User: My starting design is a 67-residue minibinder against a Pseudomonas DUF2591 domain-containing protein. How does it sit?

Target: MNSVELTFPIPQTREDTLDLMGVRTDNLEGEALAWAAGKAEGLDLFLEGPSGYLTNWRVFQRYSGQALVFTKRYNPHEDLSLAAPWVDSHGLAVQGPPNQVSKDVAVAGYRRNGLLNWSTGATAAIALCRALIRLKVGDIVQVPRLLLR

Starting design: MSKEQFIKELKTAKRNFKIKLEMLAFIVKQRGAGSPIVQKEGKENAKHILEEYEKSVKDIKEAYAKQ

Folding the sequences together gives this model.
């Protein structure tokens, strides 16, 4: 991924300039889910606007290394390699649907005071994102309105 | 929120509730449904899952009533 020079030619925004809207964590999808997960992780996020064949705003992460600022796509809802580390770092569990339960549903969650706190998702990555947000933020989270299309 | 979104959110909450109860039942069966400790923990988690569902429904209804 050639990310170093991408930060300037495309419209970008930061959280402090965004119109935010409260959304139930269990209803988060797509880019809004990614954004909420990254904010819960304390990441330096920005949004890139539609360009070329891309019709929607997308979430990116900014980070520093070796005197350079790097950017990369932040999509933990689609890329399990971004969400899976939370199993160790935040004590999350993830499991595919039990046999005979609703198909195509993953479950992820955490235990608090002996009680199971689960979230669901179409994939393990989605379930993990929702579980992370519930763990660190709660059942309602503020997300940019422009990501809710 | 629209009426369509309200109905969708209620259906999602109910679906999630059913999935969580089915998952709990599966775990209780695997651990040994006859064990008093397993039964006690199962009842505590069932109550917790129900309470989460009831709160979700209440929140959804309140959000719709404000619209």
């Amino acid at each position: 991924m050639n990310s170093v020079e991408l930060t300037f030619p495309i419209p970008q925004t930061r959280e402090d300039t965004l119109d935010l809207m409260g959304v139930r964590t269990d209803n988060l999808e797509g880019e809004a889910l990614a954004w909420a997960a990254g904010k819960a992780e304390g990441l330096d996020l920005f949004l890139e606007g539609p360009s070329g064949y891309l019709t929607n705003w997308r979430v990116f992460q900014r980070y520093s290394g070796q005197a350079l600022v790097f950017t990369k796509r932040y999509n933990p809802h689609e890329d399990l390699s971004l969400a899976a580390p939370w199993v160790d770092s935040h004590g999350l569990a993830v499991q595919g649907p039990p046999n005979q339960v609703s198909k195509d549903v993953a479950v992820a969650g955490y235990r608090r005071n002996g009680l199971l706190n689960w979230s669901t998702g179409a994939t393990a990555a989605i379930a993990l994102c929702r579980a992370l947000i519930r763990l660190k933020v709660g059942d309602i989270v503020q997300v940019p309105r422009l990501l809710l299309r | 929120m629209s009426k369509e979104q309200f109905i969708k959110e209620l259906k999602t909450a109910k679906r999630n509730f059913k999935i969580k109860l089915e998952m709990l039942a599966f775990i209780v069966k695997q651990r040994g449904a006859g064990s008093p400790i397993v039964q006690k923990e199962g009842k505590e988690n069932a109550k917790h899952i129900l309470e989460e569902y009831e709160k979700s429904v209440k929140d959804i209804k309140e959000a719709y009533a404000k619209q």

Expert: The binder's first helix lays I19, K20, M23, F26 and I27 across a patch including target P98, V105 and W118. On its second helix, N45 and H48 meet the target's L115–N117 strand, while E52 and D59 pair with target R134 and R24. All structures and binding effects here are computed, not measured.

User: Take that as the template, our running best. Would the replacement I60N make it a poorer binder?

Expert: No, it is predicted to be about as good. Packing against target R24 gives way to a hydrogen bond with target N27, apparently an even trade. The template stays.

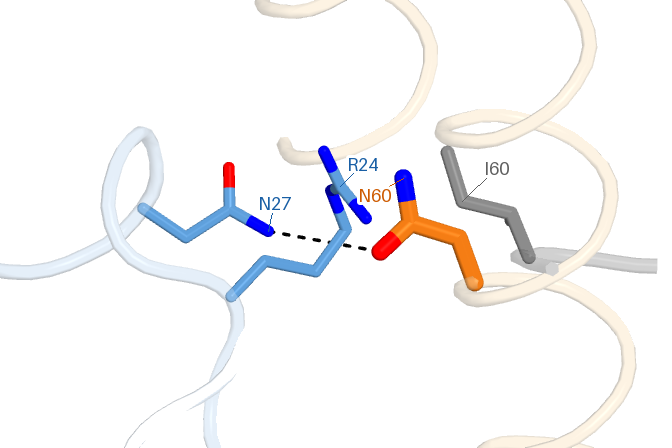
I60N beside target R24 and N27, with the old side chain gray, the new one orange and target residues blue. Each close-up shows one of several predicted models, with close polar atoms joined by dashes; a bond that most other predictions lack is treated as absent in the text.

User: Is the M23L mutant going to bind worse?

Expert: No, better by prediction, so it becomes the template. Leucine keeps methionine's contact with target W118 and exchanges target Q95 and P98 for V101. Its compact, less flexible side chain may suit this hydrophobic patch.

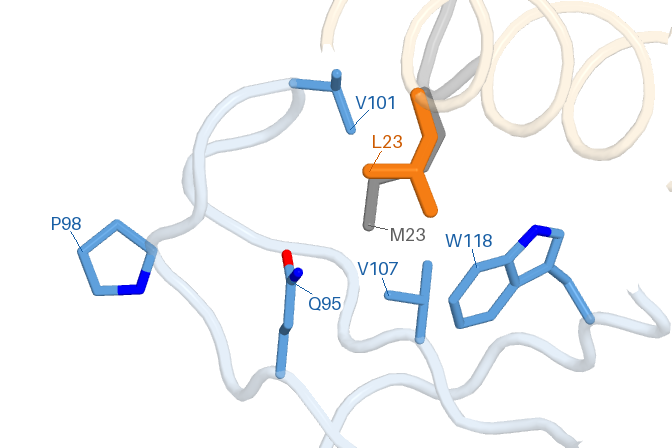
M23L among target Q95, P98, V101, V107 and W118.

User: How does F26W change predicted affinity?

Expert: It holds steady. In this template either ring rests against target Q100, so the larger one seems to add nothing. F26 stays.

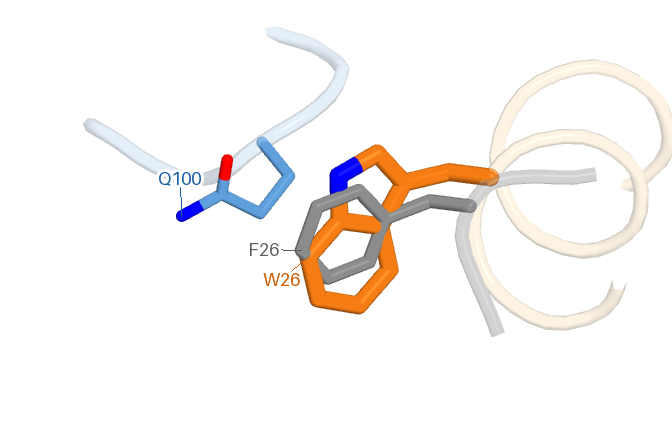
F26W beside target Q100.

User: Would you estimate that E22A strengthens, weakens or preserves binding?

Expert: Preserves it, by this estimate. Alanine touches target V101 as glutamate does, suggesting that the contact needs little side chain. The template keeps E22.

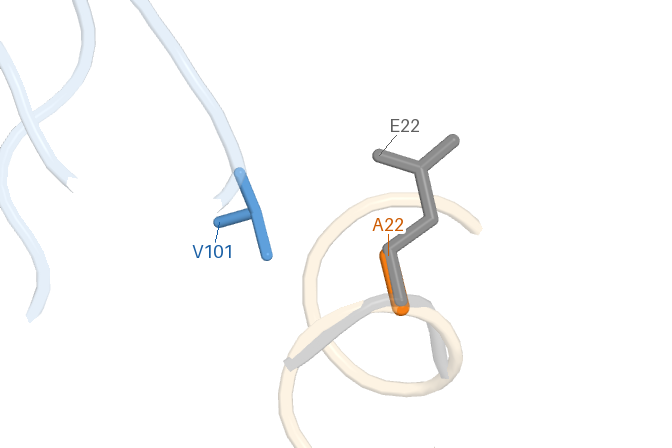
E22A beside target V101.

User: Is the N45P mutant a stronger binder?

Expert: No, it is predicted to be far weaker. Asparagine lies against target L115 and L116 and hydrogen-bonds to the latter's backbone. The mutant cannot be placed reliably, but proline cannot donate a hydrogen bond and probably distorts the second helix.

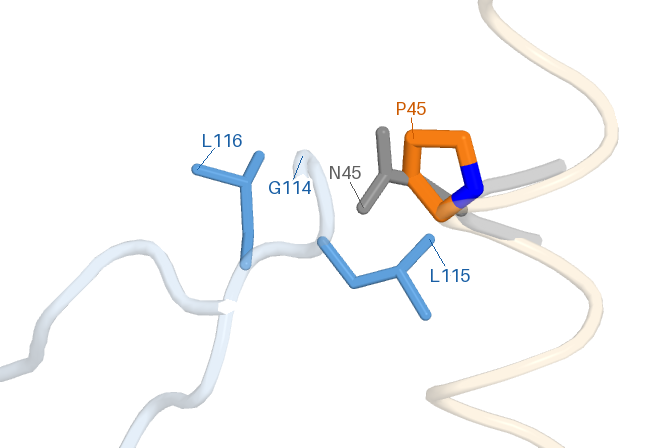
N45P overlaid on the template's pose, near target G114, L115 and L116.

User: Characterise the effect of E22Q on binding.

Expert: Neutral: modelled binding is essentially unaltered. Glutamine retains the contact with target V101, again suggesting that the charge is dispensable. The template is unchanged.

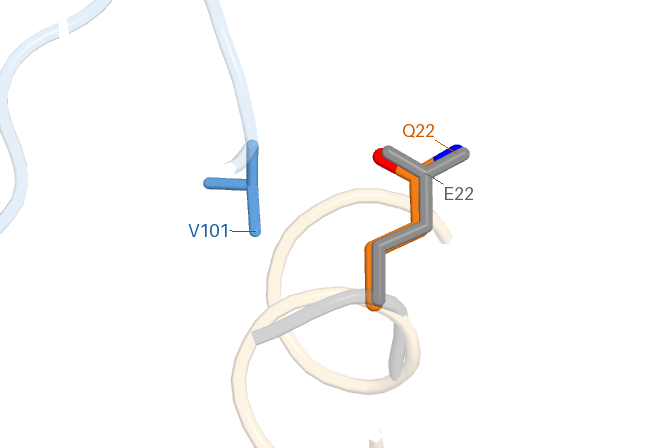
E22Q beside target V101.

User: Suppose H48I were present. Would the binder be poorer?

Expert: Yes, far poorer by prediction. Histidine touches target L115 and hydrogen-bonds to that strand at N117 and the L116 backbone. Isoleucine's side chain cannot form such bonds, a plausible cause, although the mutant's binding geometry is uncertain.

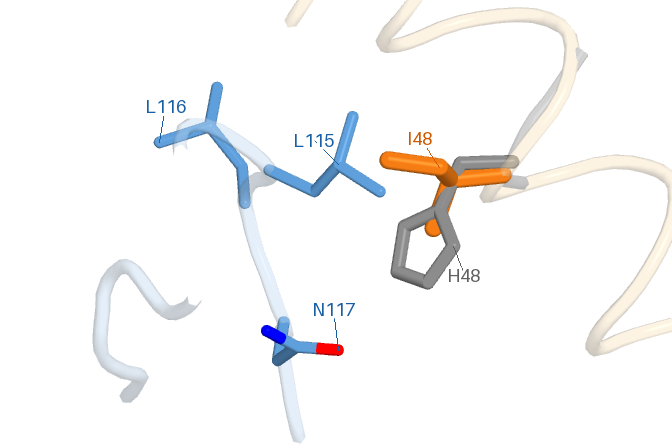
H48I overlaid on the template's pose, near target L115, L116 and N117.

User: Is E44W going to bind worse?

Expert: Yes, it is expected to bind much worse. Glutamate only grazes target L115, and no dependable arrangement emerges for the mutant, so contacts leave this unexplained. Tryptophan may be too bulky beside that strand.

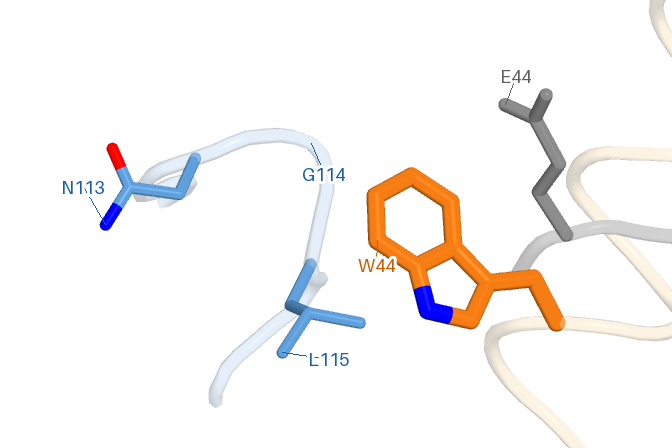
E44W near target N113, G114 and L115.

User: Describe the change in predicted affinity from D59S.

Expert: It falls. Serine still touches target R24 but loses aspartate's salt bridge to it, so the negative charge probably matters.

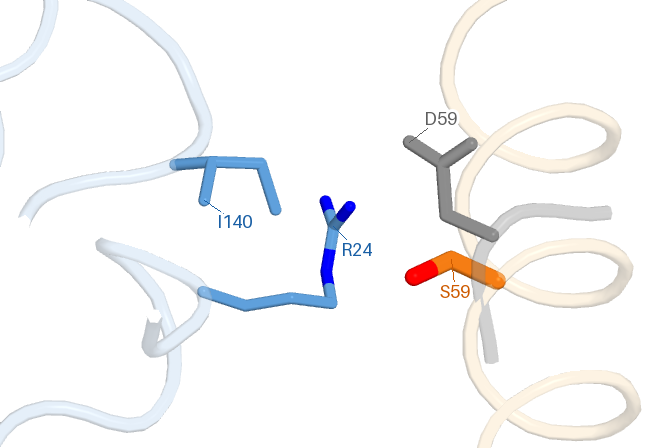
D59S near target R24 and I140.

User: What is your best estimate for K20H: stronger, weaker or preserved binding?

Expert: Far weaker, by this estimate. Both residues lie against target W118 and hydrogen-bond to its backbone, and histidine even removes a like-charge pairing with target R134. The contacts do not explain the drop.

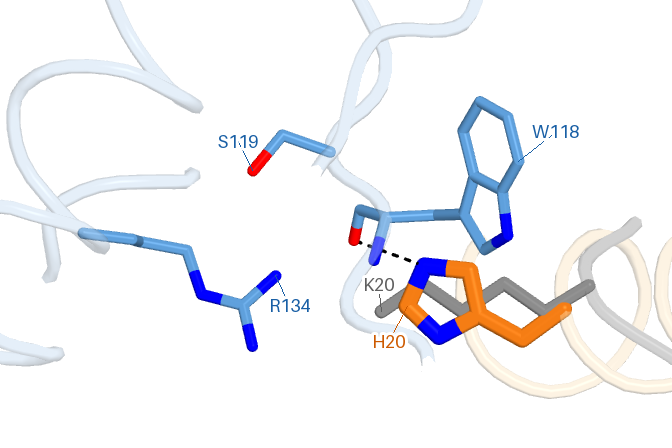
K20H near target W118, S119 and R134.

User: Does L23F make a stronger binder?

Expert: No, a weaker one in the prediction. Phenylalanine keeps target W118 and trades V101 for Q95, P98 and V107. Meanwhile, binder N16 and F26 lose their packing against target T120 and Q100. The ring may nudge the helix out of place, and L23 stays.

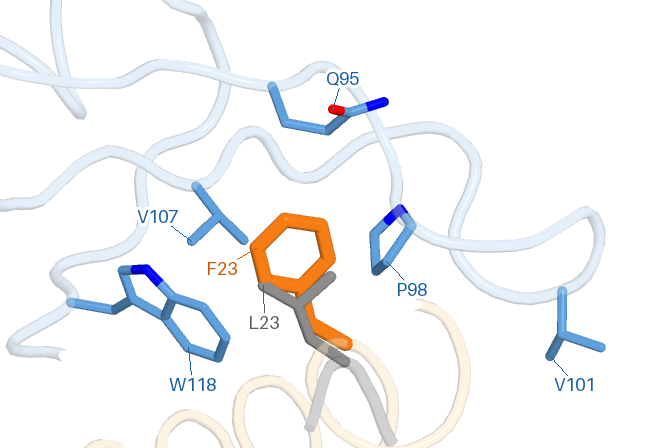
L23F among target Q95, P98, V101, V107 and W118.

User: How would you characterise R15V?

Expert: Neutral: predicted binding hardly moves. Arginine only brushes target V105, and valine finds no lasting contact. Binder E9 loses its hydrogen bond to target N27, apparently at little cost. R15 stays.

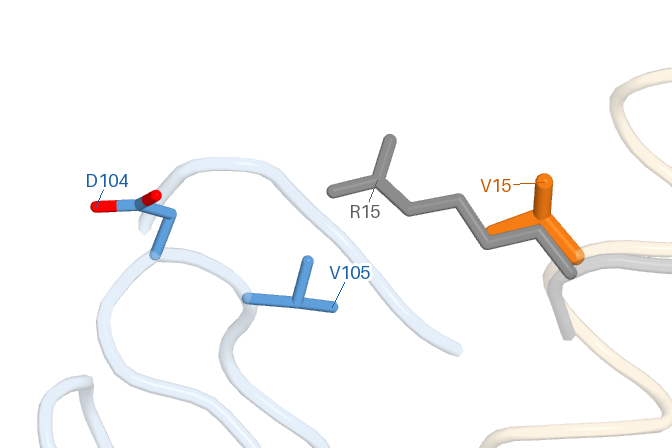
R15V near target D104 and V105.

User: Suppose the binder carried L24D. Would it be poorer?

Expert: Yes, much poorer, as modelled. Leucine hardly reaches target L116, aspartate makes no consistent contact, and binder N45 loses its packing against target L115. A charge here may disturb the packing between the binder's own helices.

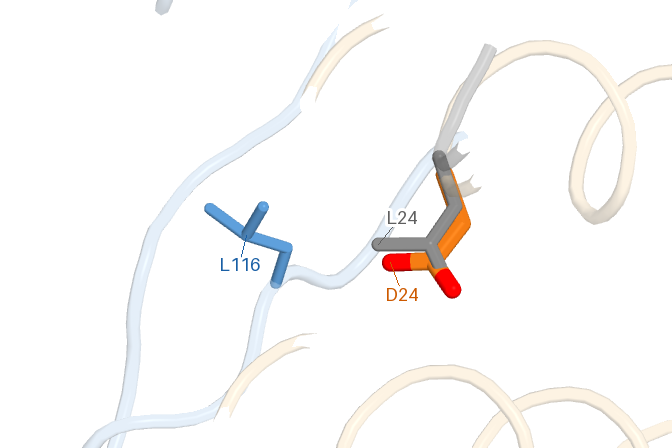
L24D near target L116.

User: Will the S56A mutant bind worse?

Expert: No, it is predicted to bind better and becomes the template. Serine's hydrogen bond to target R24 gives way to a glancing contact. Binder E9 now rests against that arginine and loses its hydrogen bond to target N27, while binder T12 gains one to N27 and touches target D26. Small, helix-favoring alanine may let this region settle better.

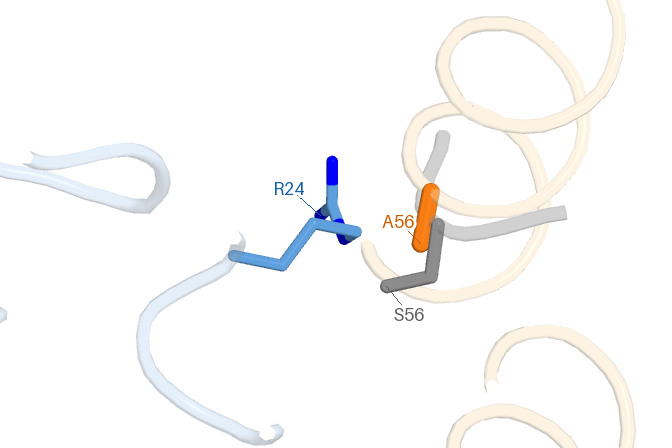
S56A beside target R24.

User: What happens to predicted affinity with T12I?

Expert: It holds steady. Isoleucine only skims target D26 and N27, giving up threonine's packing and hydrogen bond. Binder E9 regains its bond to target N27, which may compensate. T12 stays.

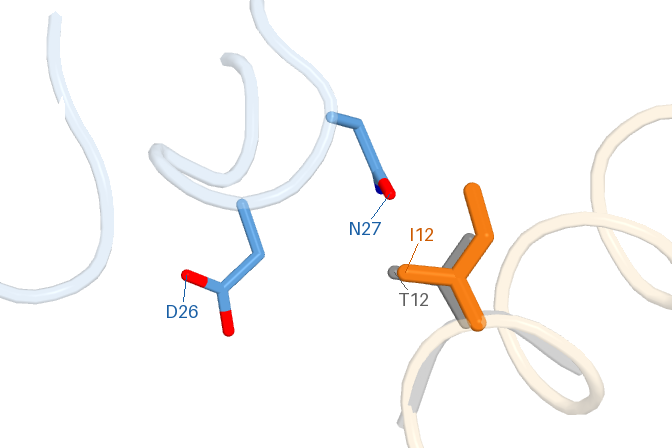
T12I beside target D26 and N27.

User: By your estimate, does E9S strengthen, weaken or preserve binding?

Expert: Preserves it, by this estimate. Glutamate's packing against target R24 and N27 gives way to a serine hydrogen bond with N27, while binder T12 loses its contacts with target D26 and N27. The two binder positions seem able to cover for each other. E9 stays.

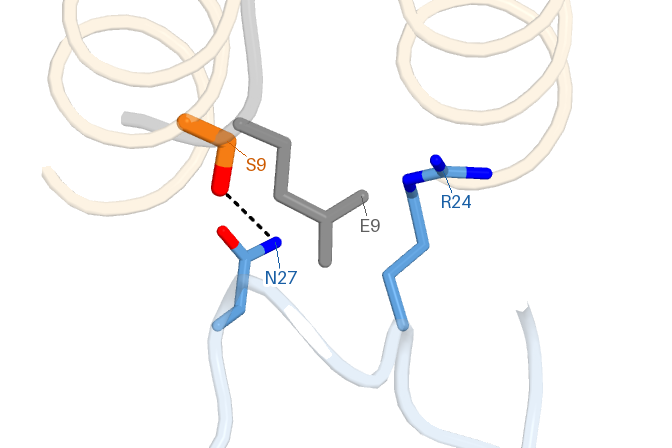
E9S beside target R24 and N27.

User: Which design is best overall, and what does this target want?

Expert: M23L/S56A, which has a confidently modelled interface and is predicted to bind far better than the start. Its sequence is: MSKEQFIKELKTAKRNFKIKLELLAFIVKQRGAGSPIVQKEGKENAKHILEEYEKAVKDIKEAYAKQ

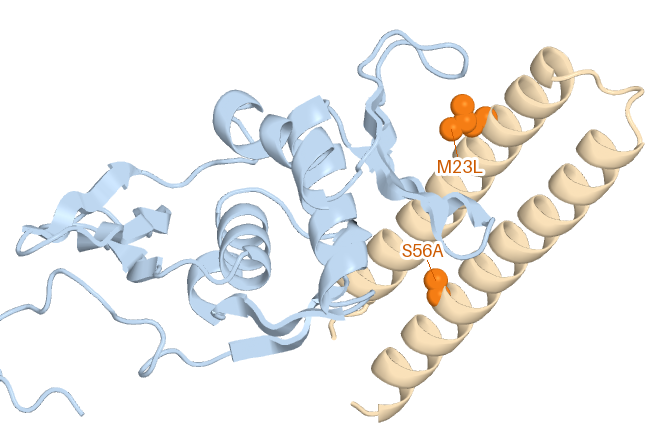
The final complex, with the target pale blue, the binder pale orange and the M23L/S56A side chains as orange spheres.

On the binder's first helix, the predictions favor leucine over methionine or phenylalanine at 23, where it ends up against target V101, V107 and W118. They also favor keeping K20 against target W118 and hydrophobic L24 nearby.

On the second helix, they favor hydrogen-bonding N45 and H48 along the target's L115–N117 strand, a small alanine at 56, and an acidic residue at 59 facing target R24. Binder E52 pairs with target R134, though no mutant tests it.

Binder positions 9, 12, 15, 22, 26 and 60 tolerate the replacements tried. The predictions most strongly disfavor histidine at 20, aspartate at 24, tryptophan at 44, proline at 45 and isoleucine at 48. As 24 and 44 show, a residue that scarcely meets the target is not necessarily free to change.